Researcher: The target is the ribonuclease VapC from Parvularcula sp.

Target sequence: MGRKALTIAPDTNVLIRAIVADDADQAIVAQRALDEASEVVISTPALCETVWALMKVYRWGSADVLATIQQLIEGANVSVDREAVDFGLRVMGKGADFADGMIAYDGARSGGIYVTFDRPVARNIAKAGLKVKTL

Starting minibinder: MSEEIKKLYEAYKGIYDKEEFEKLFSELLSMDLEELKEAMRESSRKGNLLDFFLAFAFYQILKEENR

Folding the sequences together gives this model.
């Protein structure tokens, strides 16, 4: 089946259905949509929600989630905020929350110091190279 | 062929060309976990996300069987 000249931006549900594939019919519909597009733009909110759902709802281990997301975003037709996602994945590999890493990186690009009540999160973000302040 | 692999075959057989599918499915079925991970990487890098997800399904099934 040939690739179409279409740029798509899948929502979290499409991503989850394609990845988890617990409903085969919907999984295949989602997977075909992603495959047939000339470009798949995965927004930061959709990616954060996907990672959260895989870990918290579907109870996947963080190593499995990390490996899956890394391989998906290496896709030739997949576009993401590469710098933020790479930072989020690095932080997640060290045991911190992916979304916290994305938030911290996004703020840091604007000169922001990451502020949190969570001392373990603060340590992990600081170890990954960003300025933090624990409240 | 395990019950999970049979379900995978039935779910995917209709979306590929028949001869292409039989070849691809047979190749994936013969792979170990490391080979499947490489197949996933190669499929993704080529922009063939359908092959990526099929290889990933094989990987998940084989990984569970080896636990």
């Amino acid at each position: 089946m040939g690739r179409k000249a279409l740029t798509i931006a899948p929502d979290t549900n499409v991503l989850i259905r394609a990845i988890v594939a617990d409903d085969a019919d919907q999984a295949i519909v989602a997977q075909r949509a992603l495959d047939e597009a000339s470009e798949v733009v995965i927004s930061t909110p959709a990616l954060c929600e996907t990672v959260w759902a895989l870990m918290k709802v579907y109870r996947w281990g963080s190593a499995d989630v990390l490996a899956t997301i890394q391989q998906l975003i290496e896709g030739a037709n997949v576009s993401v905020d590469r710098e933020a996602v790479d930072f989020g994945l690095r932080v997640m590999g060290k045991g911190a929350d992916f979304a916290d890493g994305m938030i911290a990186y996004d703020g840091a690009r604007s000169g922001g110091i990451y502020v949190t009540f969570d001392r373990p999160v603060a340590r992990n973000i600081a170890k990954a190279g960003l300025k933090v302040k624990t409240l | 062929m395990s019950e999970e692999i049979k379900k995978l075959y039935e779910a995917y057989k209709g979306i590929y060309d028949k001869e292409e599918f039989e070849k691809l499915f047979s190749e994936l079925l013969s792979m170990d976990l490391e080979e499947l991970k490489e197949a996933m990487r190669e499929s993704s890098r080529k922009g063939n996300l359908l092959d990526f997800f099929l290889a990933f399904a094989f990987y998940q099934i084989l990984k569970e069987e080896n636990r």

Modeller: Every structure and binding outcome here is predicted, and none is measured.

Researcher: The first step combines G47A, F52Q and K63L. The binder's Gly47 backbone hydrogen-bonds to target Arg3, Phe52 rests against target Gln71 and Leu72, and Lys63 forms a salt bridge with target Asp64. What happens?

Modeller: The modelled interface deteriorates sharply, and the binder has no reliable placement. Loop flexibility, a hydrophobic contact and a charge pair are all at stake, so no single swap can be blamed.

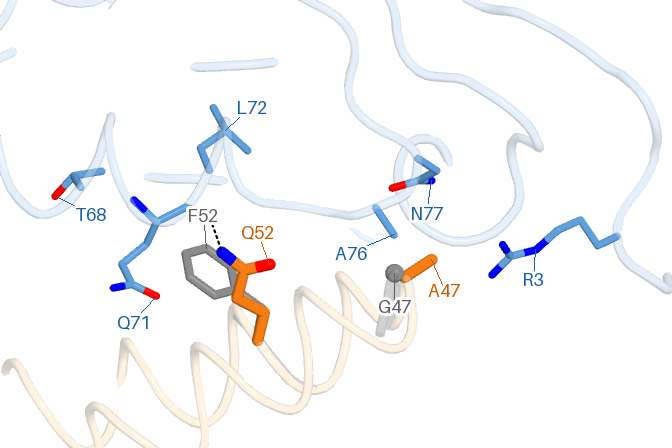
G47A and F52Q near target Arg3, Gln71 and Leu72, with old side chains gray, new ones orange and target residues blue. These views use one predicted model apiece and draw its polar contacts as dashes; the text counts only contacts that most of the models share.

Researcher: What about Y12R alone? The binder's Tyr12 lies against target Ile28 and hydrogen-bonds to Gln31.

Modeller: It ranks worse, with no dependable bound structure. Arginine can donate hydrogen bonds, but its flexible, charged side chain probably covers Ile28 less well than a ring.

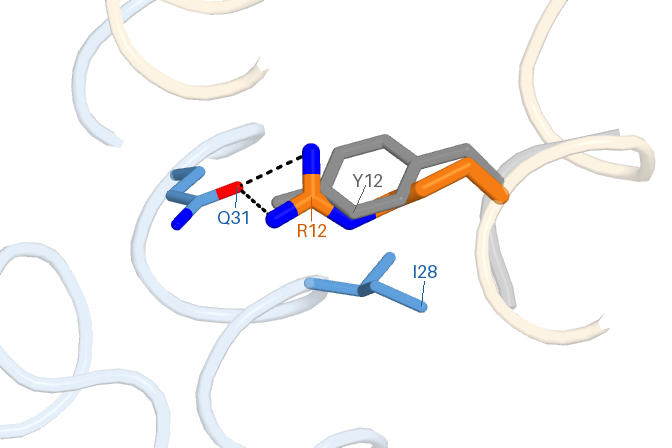
Y12R beside target Ile28 and Gln31.

Researcher: Next, Y12F with K37T and K46E. Besides Tyr12's contacts with target Ile28 and Gln31, this involves Lys37 and Lys46, which only graze target Gln71 and Ala76, respectively.

Modeller: Predicted affinity decreases greatly, and the binder's position becomes uncertain. Phenylalanine lacks the hydroxyl for bonding to Gln31, which may matter, though replacing the lysines also makes the binder more negative.

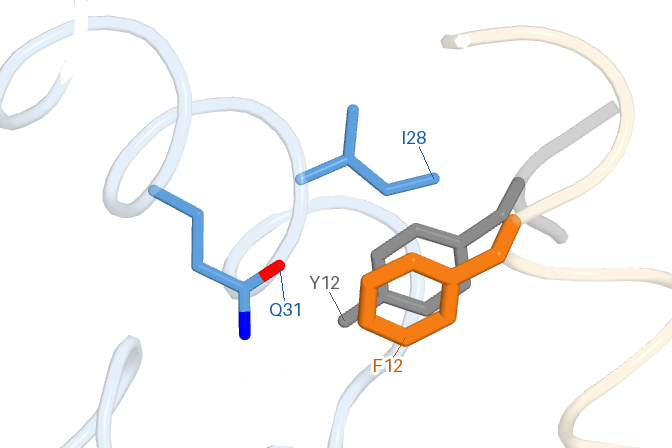
Y12F beside target Ile28 and Gln31.

Researcher: And K37Y, R45K and L50I? Lys37 brushes target Gln71, Arg45 pairs with target Glu74, and Leu50 contacts target Gln31 and Asp35, bonding to the latter through its backbone.

Modeller: This is predicted to destabilize the complex, leaving no trustworthy contacts to inspect. Isoleucine branches near the backbone and may fit poorly at the start of helix 4, but either accompanying swap could be responsible.

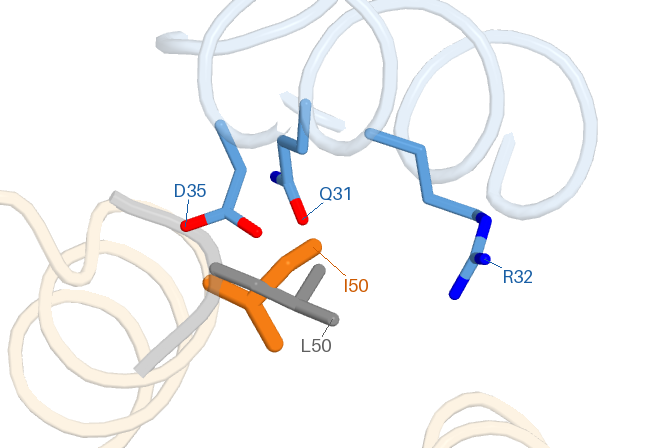
L50I near target Gln31, Arg32 and Asp35.

Researcher: L49I, F52I and F56M all lie in helix 4. Leu49 meets target Leu34 and Asp35, with a backbone bond to Asp35. Phe52 covers target Gln71 and Leu72, and Phe56 reaches target Ile19, Trp60 and Thr68.

Modeller: The design ranks far worse and finds no convincing binding arrangement. All the replacements are hydrophobic, which suggests that this surface also needs the proper shape and reach.

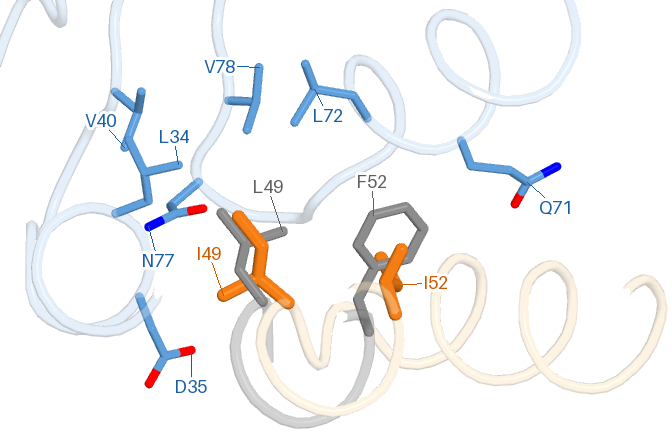
L49I and F52I near target Leu34, Asp35, Gln71 and Leu72.

Researcher: How about F52T with Q60I? Phe52 sits against target Gln71 and Leu72, while the binder's Gln60 skims the target's Trp60.

Modeller: Binding is predicted to be much weaker, and the docking is unresolved. Threonine may be too short and polar to cover Leu72, although its effect isn't separated from Q60I.

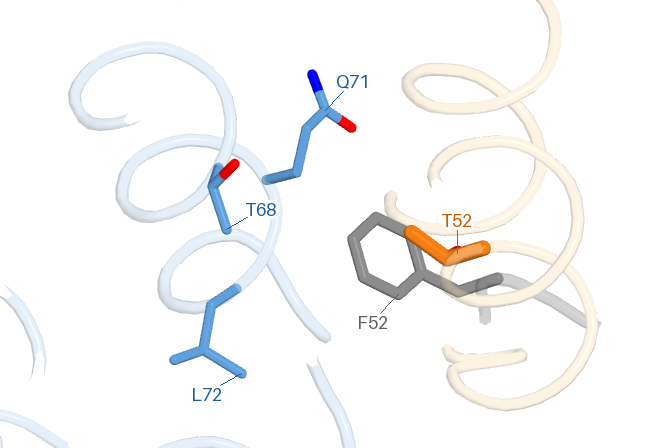
F52T near target Thr68, Gln71 and Leu72.

Researcher: Now M40Q and R41S, in helix 3. Met40 leans on target Gln71, and Arg41 makes only glancing contact with Gln71 and Glu74.

Modeller: The modelled interface improves, and this becomes the parent sequence. Gln40 keeps the contact with Gln71, while Ser41 and the backbone of Lys37 both hydrogen-bond to it. A small polar side chain may suit this spot better than a long arginine, though the swaps share the credit.

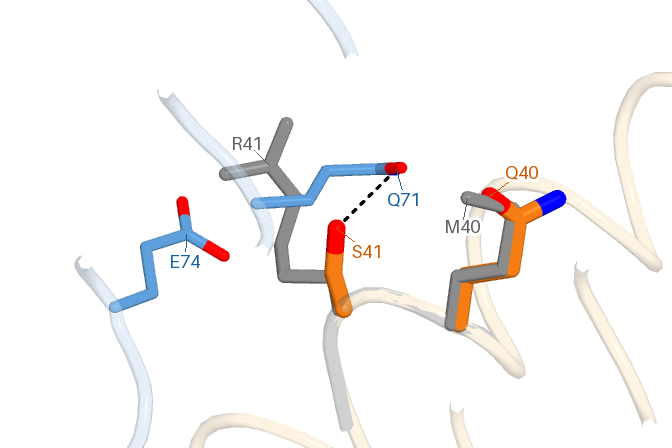
R41S and M40Q beside target Gln71 and Glu74.

Researcher: From there, what do A11F, S41V and K46N do? Ala11 scarcely reaches target Ala24 and Ile28, Ser41 bonds to target Gln71, and Lys46 grazes target Ala76.

Modeller: They are predicted to destabilize the complex severely, and no clear binding mode remains. Valine cannot make serine's side-chain hydrogen bond, and a rigid ring at 11 may crowd the target, but neither explanation is isolated.

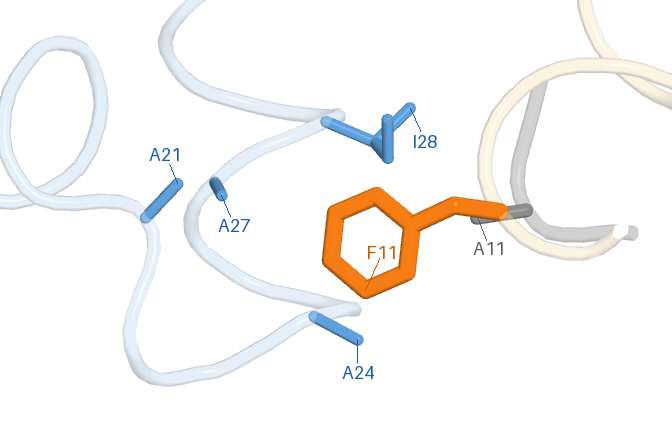
A11F near target Ala21, Ala24, Ala27 and Ile28.

Researcher: And A11M by itself, replacing that same marginal contact with target Ala24 and Ile28?

Modeller: Predicted affinity increases, so the swap joins the parent sequence. Met11 now nestles against both residues. Its long, flexible side chain probably fills hydrophobic space that alanine leaves empty.

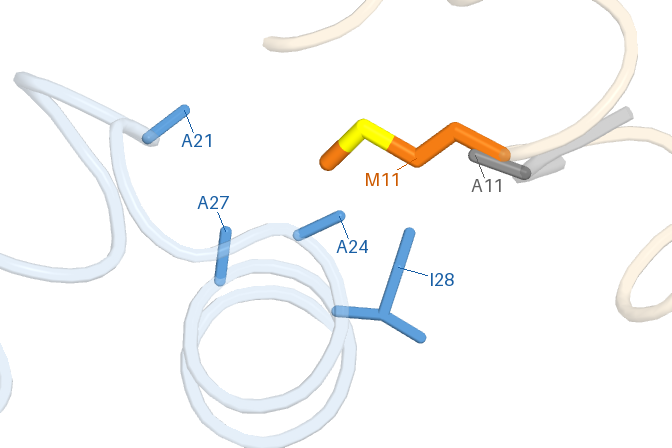
A11M near target Ala21, Ala24, Ala27 and Ile28.

Researcher: Next come I15A, S44A and F52M. Ile15 contacts target Ile28 and Arg32. Ser44 hydrogen-bonds to the target backbone at Gln71 and Gly75, and backbone to backbone with Ala76. Phe52 covers target Gln71 and Leu72.

Modeller: This ranks better, and all three are carried forward. Ala15 only brushes Arg32, Ala44 meets Glu74 and keeps the Ala76 bond, and Met52 preserves phenylalanine's contacts.

Elsewhere, Tyr12 settles against target Gln31, and Ser41 adds a backbone bond to Gln71 and a bond to Glu74. Lys37 loses its bond, Gln40 loosens from Gln71, and Phe56 leaves target Ile19. Slimmer side chains may let the helices reseat, but no swap can be singled out.

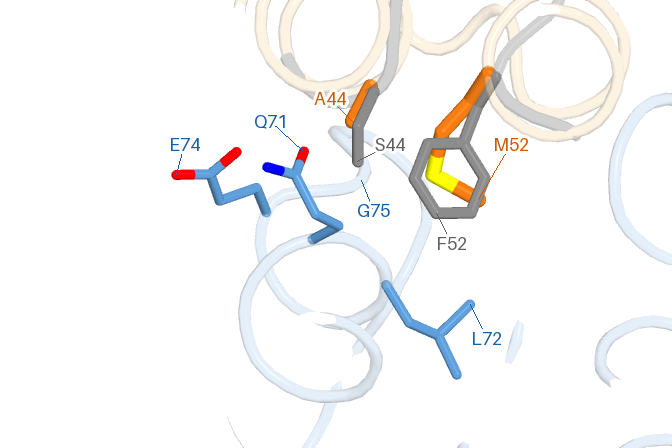
S44A and F52M near target Gln71, Leu72, Glu74 and Gly75.

Researcher: What of Y12L, Q40S and L50R? Tyr12 contacts target Ile28 and bonds to Gln31, and Gln40 hardly reaches target Gln71. Leu50 lies across target Gln31, Arg32 and Asp35, with its backbone bond to Asp35.

Modeller: The design is predicted to bind far more weakly, without a credible placement. Leucine cannot supply tyrosine's hydrogen bond, and Arg50 would bring positive charge near Arg32. Either could contribute.

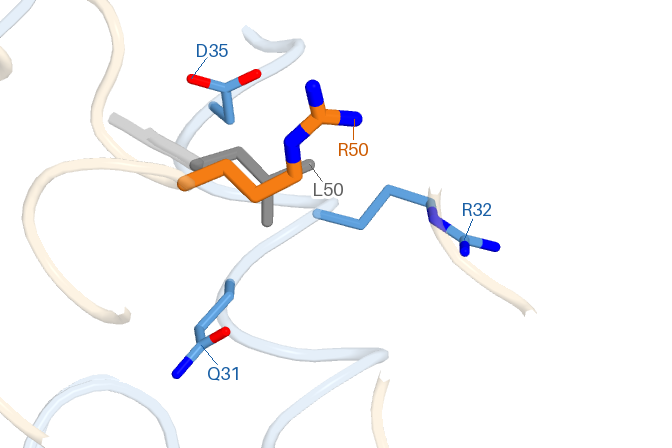
L50R near target Gln31, Arg32 and Asp35.

Researcher: Does L8I matter? The binder's Leu8 has no lasting contact with the target.

Modeller: The ranking is essentially unchanged, so the parent sequence stays. Ile8 also sits off the interface. Met11 picks up target Ala27 and Ala15 reaches target Ile28, apparently without benefit.

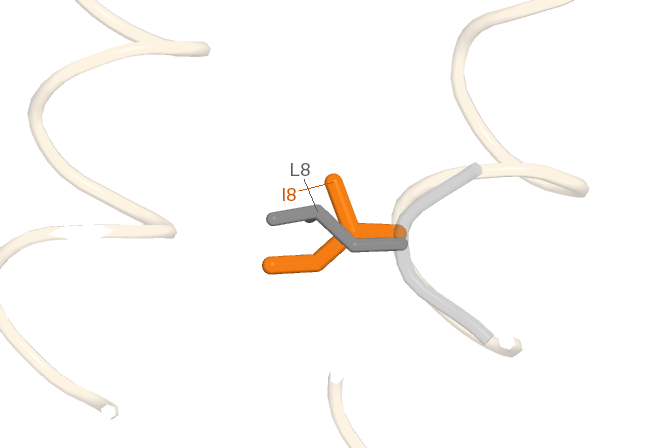
L8I, with no target residue close enough to draw.

Researcher: What about F53L? The binder's Phe53 sits among target Ala18, Ile19, Gln31 and Leu34.

Modeller: The modelled interface deteriorates drastically from this swap alone, and the complex can't be placed with any certainty. Leucine is hydrophobic but smaller, and probably cannot fill the space the ring occupies. That suggests Phe53 is an anchor.

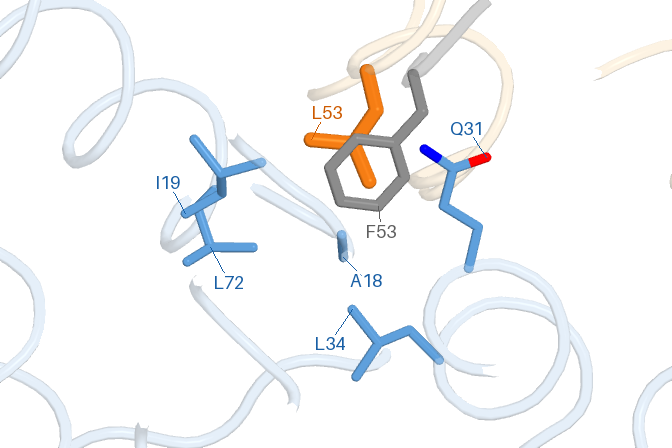
F53L among target Ala18, Ile19, Gln31, Leu34 and Leu72.

Researcher: And G47N, in the loop between helices 3 and 4, where the glycine backbone bonds to target Arg3?

Modeller: It ranks far worse. Yet Asn47 keeps that bond, touches target Ala76 and Asn77, and hydrogen-bonds to the Asn77 backbone, so the contacts don't explain the result. The turn may need glycine's flexibility or small size, which would also fit the earlier step containing G47A.

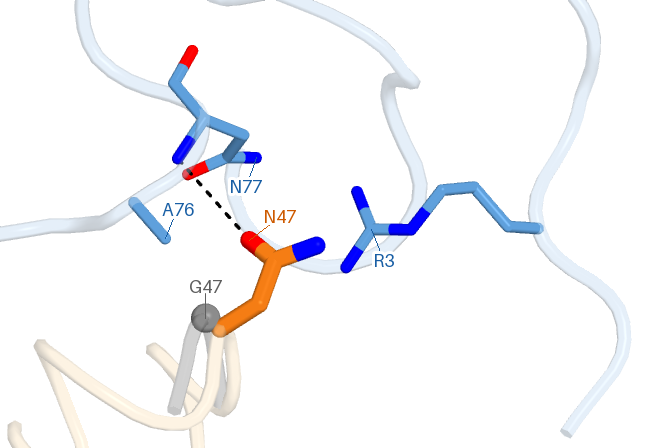
G47N near target Arg3, Ala76 and Asn77.

Researcher: Suppose L8I is paired with L62K. Neither binder leucine touches the target consistently.

Modeller: Predicted affinity holds about level, and neither swap is kept. Both new residues stay clear of the target, and the extra Met11 and Ala15 contacts seen with L8I recur. Position 62 seems to tolerate a charge.

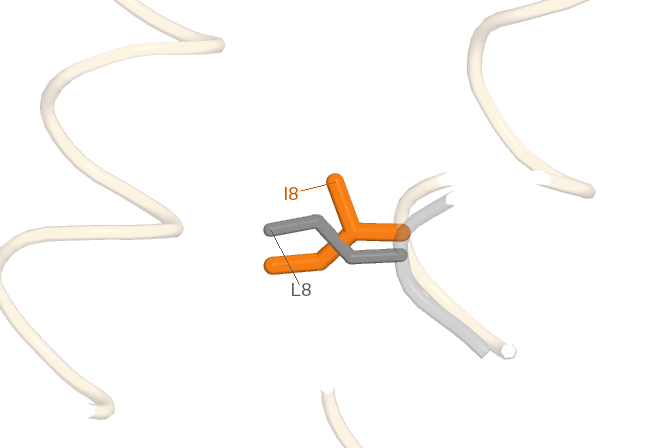
L8I, with no target residue within drawing range.

Researcher: How do A15E, L50N and Q60W fare? Ala15 grazes target Arg32, Leu50 spans target Gln31, Arg32 and Asp35, and the binder's Gln60 skims target Trp60.

Modeller: Predicted affinity decreases steeply. Glu15 does contact Ile28 and form a salt bridge with Arg32, the new tryptophan meets target Trp60 and Asp64, and Phe56 touches target Thr68. But Asn50 engages only Asp35, through backbone and side-chain bonds, and Tyr12 no longer rests against target Gln31. Lost packing around Gln31 may outweigh the gains, though the swaps aren't separated.

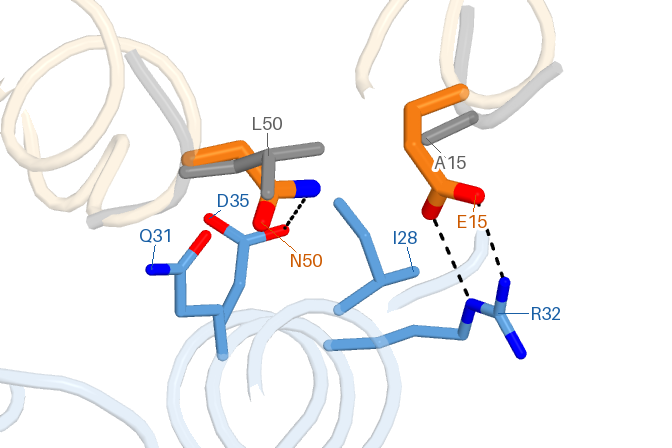
L50N and A15E near target Ile28, Gln31, Arg32 and Asp35.

Researcher: Which design comes out best overall?

Modeller: The one carrying A11M, I15A, M40Q, R41S, S44A and F52M. It ranks far better than the start, and its interface is predicted with confidence.

Final sequence: MSEEIKKLYEMYKGAYDKEEFEKLFSELLSMDLEELKEAQSESARKGNLLDMFLAFAFYQILKEENR

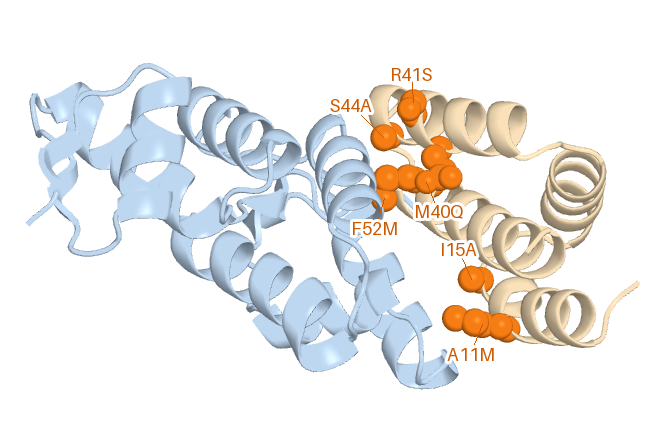
The whole final complex, with the target pale blue, the binder pale orange and side chains that differ from the start as orange spheres.

Researcher: So what does this target want from a binder?

Modeller: The predictions favor a hydrophobic face on helix 4, with the Phe53 ring against target Ala18, Ile19, Gln31 and Leu34. Beside it, Leu49 and Leu50 bond through their backbones to target Asp35, and a long nonpolar residue such as Met52 covers target Leu72. Phe56 meets target Trp60, and Lys63 pairs with target Asp64.

On helix 1, they favor flexible, hydrophobic Met11 against target Ala24 and Ile28, and Tyr12 offering a ring to Ile28 and a hydroxyl to Gln31. Small residues suit helix 3, with polar Ser41 and compact Ala44 near target Gln71 and Glu74, followed by glycine at 47.

The clearest things to avoid are leucine at 53, asparagine at 47 and arginine at 12. Polar or beta-branched residues at 50 and 52 also look unfavorable, though they appear only alongside other swaps. Extra contacts alone don't ensure tighter predicted binding.